# Reading a minibinder interface on an anti-sigma factor antagonist

This site on an anti-sigma factor antagonist from Aeromicrobium mixes leucines and a phenylalanine with hydroxyl groups and charges of both signs. A binder, here a 71-residue minibinder, has to cover the greasy parts without stranding the polar ones. All structures and binding effects below are predicted in silico, not measured.

Target sequence: MFEIGVDRVEGATVLQPRGRLTMASAGAFRDAVTTALHAGDQLVVIDLAGLAFIDSSGLGALAGAQRIAHAGDVPLRVCGASDQVRLAMELTNLDDLLQPFVTVDAALDAR

Starting binder: SVSEERHIRILRRRLAAIPNLTPEQRREALRAIARFARLMAEAPESGDPDAYLAKLERSFDALMELLTRHA

Backbone model:
């Protein structure tokens, strides 16, 4: 089961996807990111700590989120990737594009 | 290429760190790593880059499932 937590902290929206980010869940993820980017906050943070798995469709959704954020001039930061998710980002060089933070606090503090 | 060799080393190190793999499971994972590495080495030189990308993505997804299933 795929779920997305949403929290508002200090002018930022923190998205917390949980479970598996794949073709089946990419739409829900994309919708949540789009909503967060239009909420009027100064920053969107995607906390990947609850994500147990990502595949090529999921990586595409992450890259797409960055493109949408860039086009709208809203900073988007990612953090918390571990295990398979970190491996998947490294193998595709998505970590170069996204420059992930270690924690939510680090992503919030780098403002 | 140097980048591909680094990716293979990362994958093998990750595989070595998975506890409690049977020899059969380890061989399956090594074959998946080799398959992914071969696809990356082929590079998209043909006139059908969509077919190449689809094969690469399927191999990548299968490898990710294998590494997660046993961890």
């Amino acid at each position: 089961m795929f779920e997305i937590g949403v929290d508002r902290v200090e002018g930022a929206t923190v998205l917390q996807p949980r479970g598996r980010l794949t073709m089946a869940s990419a739409g829900a993820f994309r919708d949540a990111v789009t909503t967060a980017l239009h909420a009027g906050d100064q920053l969107v943070v995607i906390d990947l700590a609850g994500l147990a798995f990502i595949d090529s469709s999921g990586l595409g959704a992450l890259a797409g989120a960055q493109r949408i954020a860039h086009a709208g001039d809203v900073p988007l930061r990612v953090c918390g990737a571990s295990d398979q998710v970190r491996l998947a980002m490294e193998l595709t060089n998505l970590d170069d594009l996204l420059q992930p933070f270690v924690t939510v606090d680090a992503a919030l503090d780098a403002r | 290429s140097v980048s591909e060799e680094r990716h293979i080393r990362i994958l093998r190190r990750r595989l070595a760190a998975i506890p409690n793999l049977t020899p059969e499971q380890r061989r399956e994972a090594l074959r998946a790593i080799a398959r992914f590495a071969r696809l990356m080495a082929e590079a998209p030189e043909s006139g059908d880059p969509d077919a190449y990308l689809a094969k690469l993505e399927r191999s990548f997804d299968a490898l990710m499932e294998l590494l997660t299933r046993h961890a």

Each variant is built on the incumbent, the best design so far, and compared with it. Edits always refer to the binder.

## Helix 3 and the edge of helix 1

The first variant, R14K with M64L, ranks far lower. In the starting binder, Arg14 hydrogen-bonds to the backbone of target Asp83, while Met64 lies against target Phe53, Gln84 and Ala88. Both replacements keep the chemical class but shorten the reach. No reliable pose emerges, and neither edit can be blamed alone.

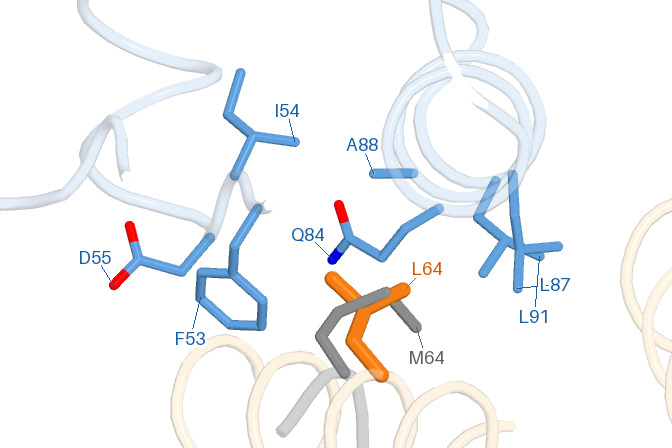
M64L near target Phe53, Gln84 and Ala88, with the old side chain gray, the new one orange and target residues blue. These views use one predicted model apiece and draw its polar contacts as dashes; the text counts only contacts that most of the models share.

For M64E with E65D, the predicted effect is strongly negative. The model cannot place this binder with confidence. A charge at binder position 64 plausibly suits the largely nonpolar patch poorly, and shortening Glu65 may strain its salt bridge to target Arg20.

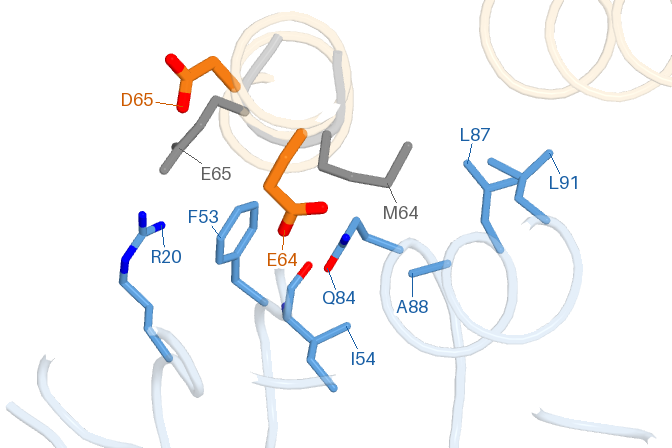
M64E and E65D near target Arg20 and Phe53, overlaid on the incumbent's pose.

Together, S3D, E57D and F60L rank far lower. Binder Ser3 has no steady contact and Glu57 rests on target Ser56, but Phe60 spans target Asp55, Ser56, Leu59, Ala88, Leu91 and Thr92. The variant's pose is uncertain, so the contacts cannot identify the cause.

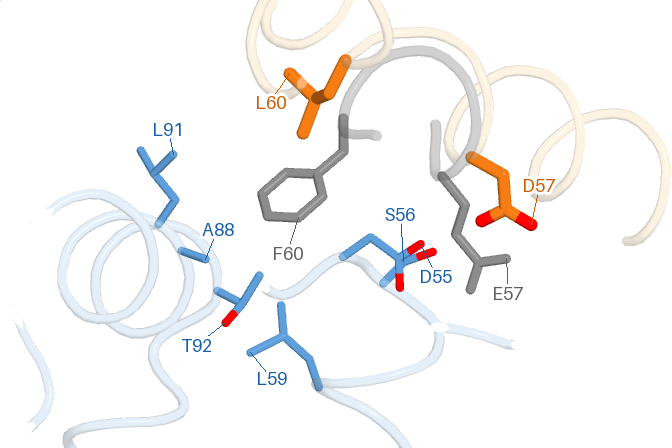
F60L and E57D near target Ser56 and Leu91, overlaid on the incumbent's pose.

F60Q with E65D also has a strongly negative predicted effect. Again there is no dependable pose. Glutamine brings a polar amide to a spot between target leucines, a likely cost, though the shorter acid at binder position 65 may contribute.

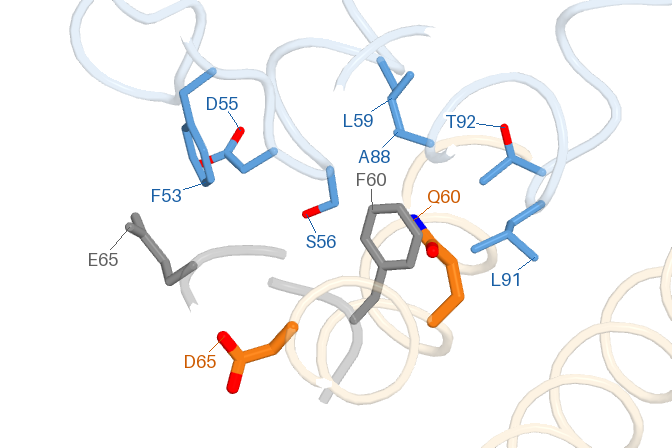
F60Q and E65D with target Phe53, Leu59 and Leu91.

E57I alone ranks lower. Isoleucine only grazes target Ser56, where glutamate rested, and binder Phe60 loses touch with target Asp55. A branched hydrocarbon may be a poor match for this polar edge.

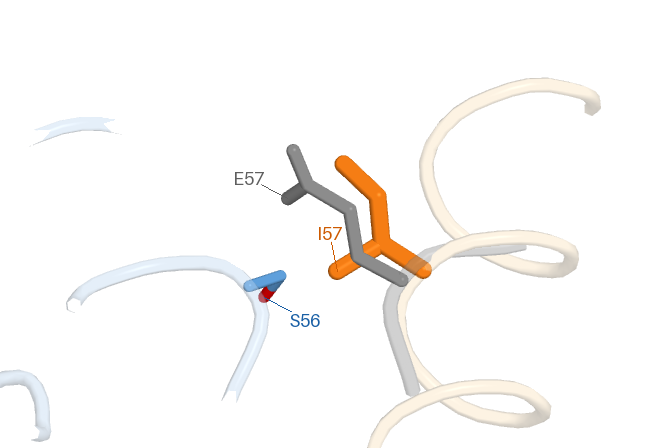
E57I beside target Ser56.

Combining E57D, M64L and T68D has a positive predicted effect, and this variant becomes the incumbent. Binder Asp57 withdraws from target Ser56, which binder Asp61 now rests against. Leu64 keeps only target Phe53, while Asp68 keeps that ring and adds target Gln84. Later models also pair Asp68 with target Arg20, a possible benefit, but no edit is isolated. Both E57D and M64L appeared in much lower-ranked variants, so accompanying edits matter.

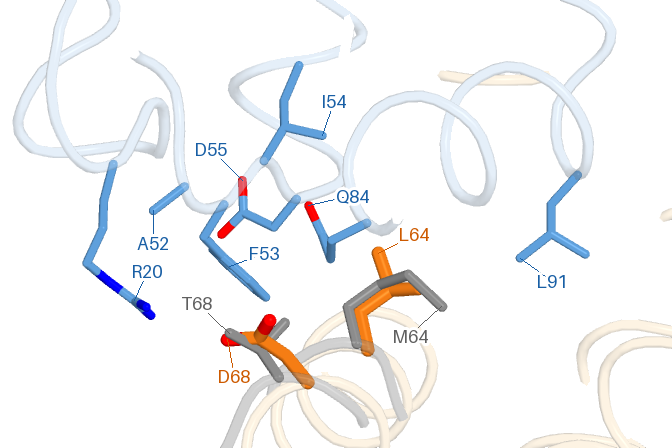
M64L and T68D near target Arg20, Phe53 and Gln84.

## Around target Leu91 and Phe53

H7F with F36M ranks lower. In this incumbent, His7 hydrogen-bonds to the backbone of target Glu90. Phe7 still touches target Glu90 and Leu91 but has no donor for that bond, which may explain the drop. Binder Met36 meets target Leu91 just as Phe36 did.

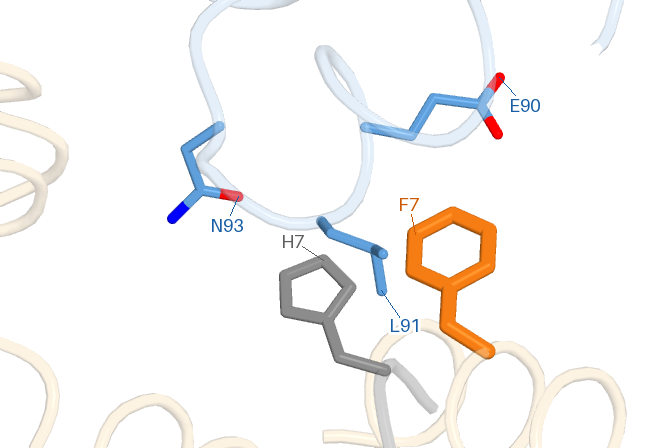
H7F beside target Glu90, Leu91 and Asn93.

The predicted effect of F60H is strongly negative. Binder Phe60 sits against target Ser56 and Leu91, whereas the histidine variant finds no convincing pose. Taken with the glutamine variant, this suggests that polar atoms are costly here, even in an aromatic ring.

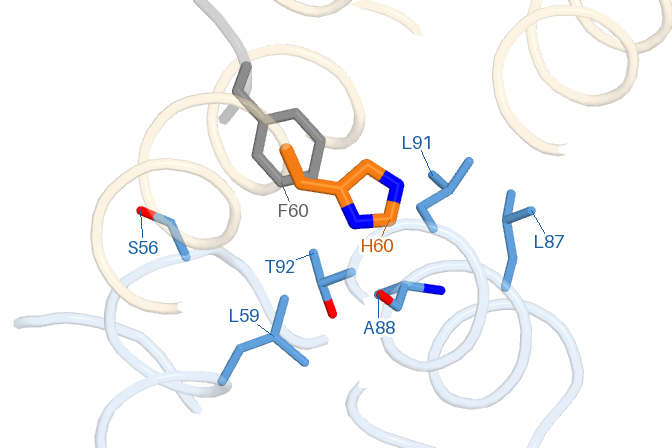
F60H near target Ser56 and Leu91, overlaid on the incumbent's pose.

L64F likewise ranks far lower. Binder Leu64 lies on target Phe53, and replacing it leaves the pose unresolved. Methionine and leucine both fit, so the broad, rigid ring is probably the wrong shape for this space.

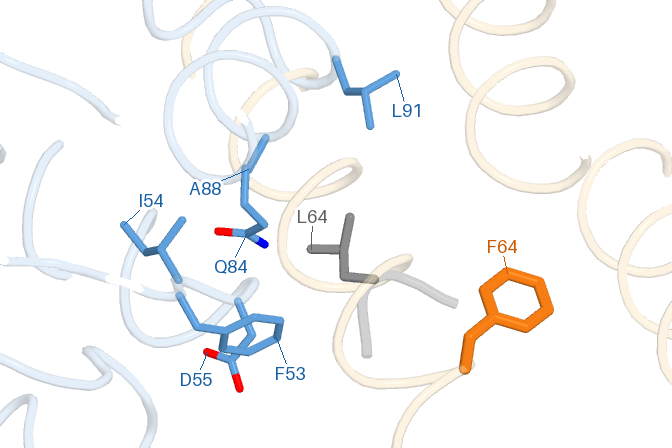
L64F near target Phe53 and Ala88, overlaid on the incumbent's pose.

## The polar flank near target Ser56

With D61G, E65H and D68S, the predicted effect is strongly negative. Binder Asp61 hydrogen-bonds to both the backbone and side chain of target Ser56, despite the like charge of target Asp55 nearby. Binder Glu65 pairs with target Arg20, and Asp68 touches target Phe53 and Gln84. All these acids go at once, and glycine may loosen the helix too. Without a trustworthy pose, the costs cannot be separated.

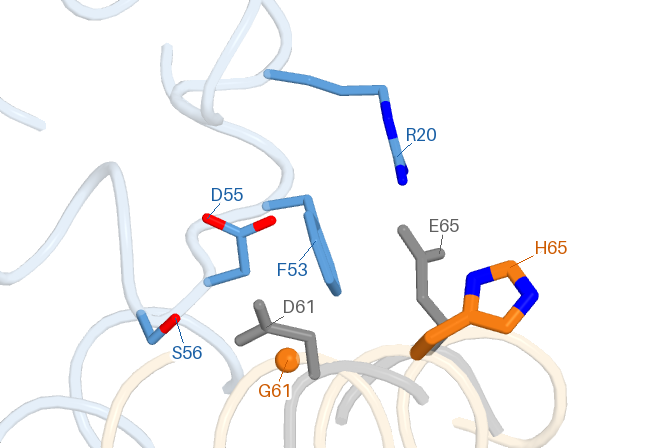
D61G and E65H near target Arg20, Asp55 and Ser56, overlaid on the incumbent's pose.

L56F ranks lower. Binder Leu56 contacts target Ser56, but the new ring meets target Thr92 instead, and binder Phe60 also loses target Ser56. The extra bulk may disturb how these neighbors fit together.

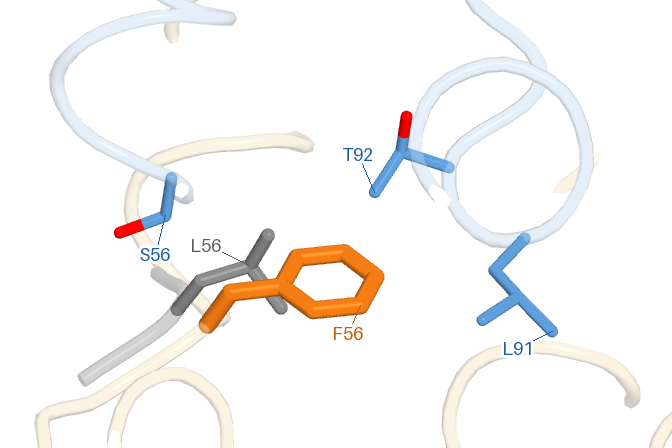
L56F with target Ser56, Leu91 and Thr92.

## Target Asn93 and the rims of the site

H7K with L39A ranks far higher and takes over as incumbent. Like histidine, binder Lys7 touches target Leu91 and bonds to the Glu90 backbone, but it adds hydrogen bonds to the Leu91 backbone and Asn93. A flexible chain tipped with an amine suits such a cluster of acceptors. Binder position 39 has no steady contact before or after, so lysine is the likelier contributor, though an indirect effect of Ala39 is possible.

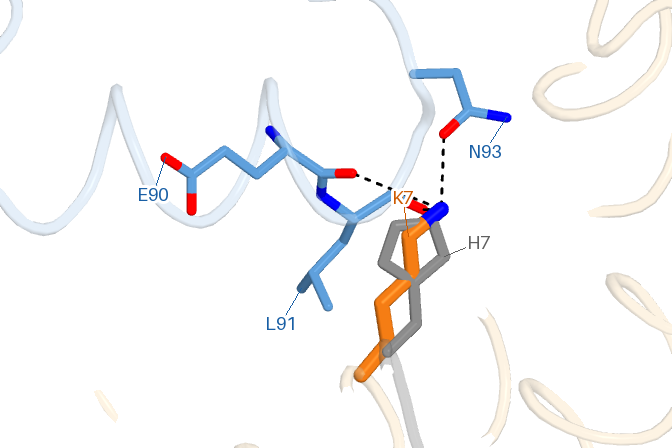
H7K beside target Glu90, Leu91 and Asn93.

K7A has a negative predicted effect. Alanine still touches target Leu91 but gives up the lysine's hydrogen bonds, and binder Phe60 slips off target Ser56 and Leu91. This single edit supports a real role for the lysine in the modelled interface.

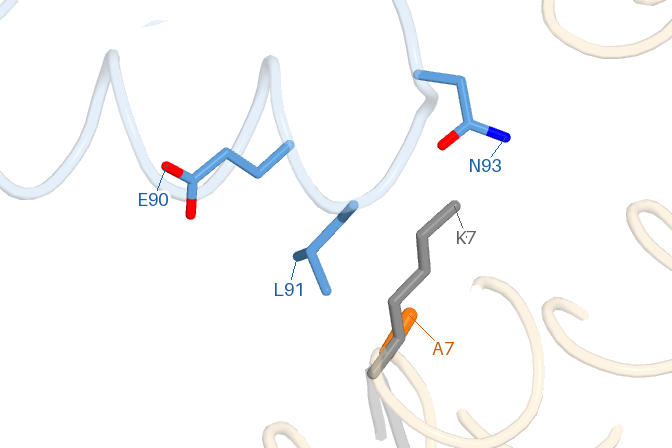
K7A beside target Glu90, Leu91 and Asn93.

The pair L53R and D68F ranks lower. Binder Leu53 covers target Leu59 and Thr92, whereas arginine finds no steady partner. Phe68 reaches target Gln84 and Leu87 but forfeits Asp68's salt bridge to target Arg20. The pose shifts, and binder Asp50 parts from target Arg67. Either edit could be responsible.

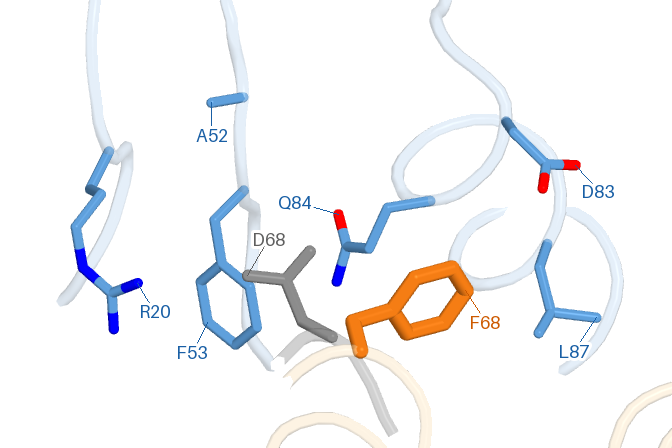
D68F near target Arg20, Phe53, Gln84 and Leu87.

For K7Y, I10Y and L11F together, the predicted effect is strongly negative. Binder Tyr7 lies against target Leu87, Glu90 and Leu91 and hydrogen-bonds to Glu90, but the lysine's backbone and Asn93 bonds vanish. Tyr10 settles on target Leu87, which isoleucine only brushed, and Phe11 keeps leucine's contact with target Leu91. Binder Phe60 meanwhile loses target Ser56 and Thr92, so the added rings may prop the interface apart.

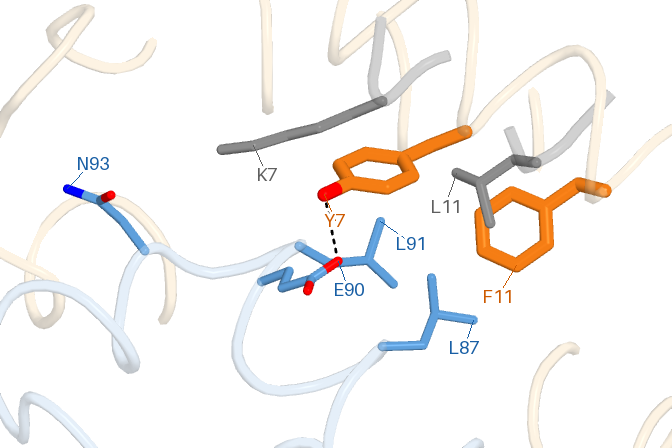
K7Y and L11F near target Leu87, Glu90, Leu91 and Asn93.

## The surface around target Thr92

F60L on its own ranks higher and is carried forward. Leucine keeps the ring's contacts with target Ser56, Leu91 and Thr92. Binder Leu56 now reaches target Thr92 and Leu64 reaches target Ala88, although Lys7 loses its bond to the target Glu90 backbone. A smaller nonpolar side chain may let the helix seat more closely. The earlier low rank of a variant containing F60L thus seems to reflect its other edits or its background.

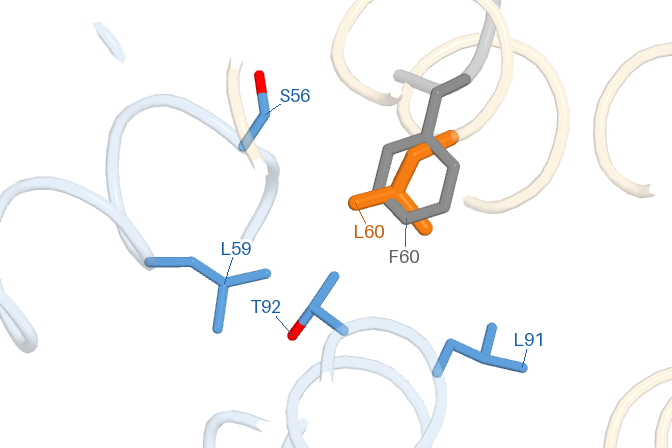
F60L among target Ser56, Leu59, Leu91 and Thr92.

Y52E, L53N and L60M together have a negative predicted effect. Binder Tyr52 and Leu53 both lie on target Thr92, with Leu53 also covering target Ser56 and Leu59, and their polar replacements hold no steady contact. The salt bridge from binder Asp50 to target Arg67 disappears too. Met60 preserves leucine's contacts, making the lost packing at 52 and 53 the likelier cause.

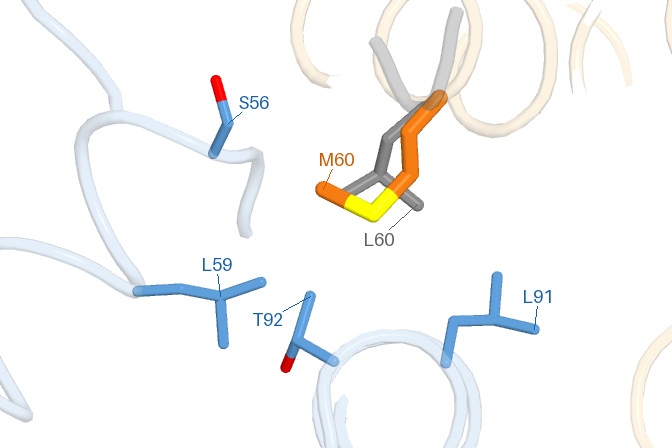
L60M among target Ser56, Leu59, Leu91 and Thr92.

L53M ranks lower. Methionine keeps target Leu59 and Thr92 but not Ser56. Binder Leu56 loses target Thr92, and Leu60 loses both Ser56 and Thr92. Leucine's branched shape appears to support the neighboring packing in a way that hydrophobicity alone does not.

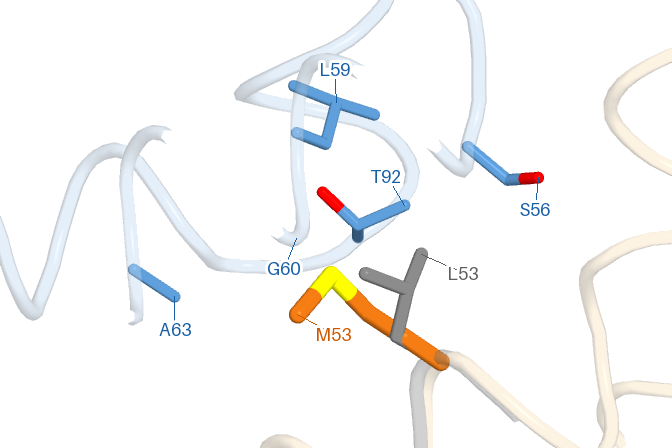
L53M near target Ser56, Leu59 and Thr92.

## What this target wants

The best design carries H7K, L39A, E57D, F60L, M64L and T68D. It ranks far higher than the start, with a confidently predicted interface.

Final binder: SVSEERKIRILRRRLAAIPNLTPEQRREALRAIARFARAMAEAPESGDPDAYLAKLDRSLDALLELLDRHA

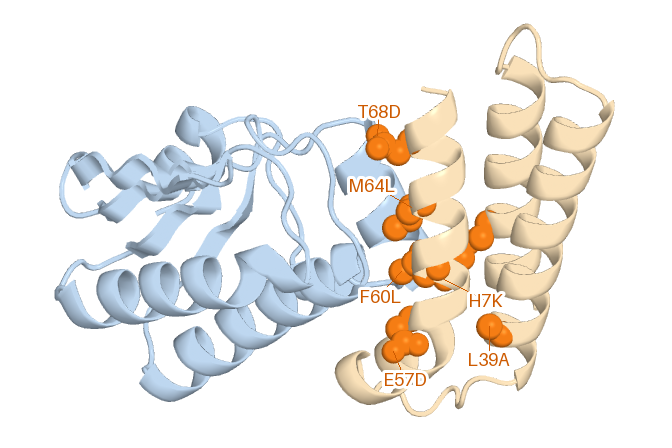
The final complex, with the target pale blue, the binder pale orange and side chains that differ from the start as orange spheres.

The predictions favor leucines at binder positions 53, 56, 60 and 64, covering target Leu59, Thr92, Leu91, Ala88 and Phe53. Binder Leu11, Phe36 and Tyr52 extend this nonpolar surface. At binder position 7 they favor lysine, which donates hydrogen bonds to target Asn93 and the nearby backbone.

Around that core, the favored model has binder Asp61 bonding to target Ser56. Binder Asp50 and Asp68 pair with target Arg67 and Arg20, and binder Arg6 and Arg14 with target Glu90 and Asp83. None of these polar residues is tested alone, so their individual worth is less certain.

The predictions argue against aromatic rings at binder positions 56 and 64, polar side chains at 60, methionine at 53 and isoleucine at 57. From combined edits, they also caution against polar residues at 52 and 53, crowding helix 1 with rings, and stripping the acids from helix 3.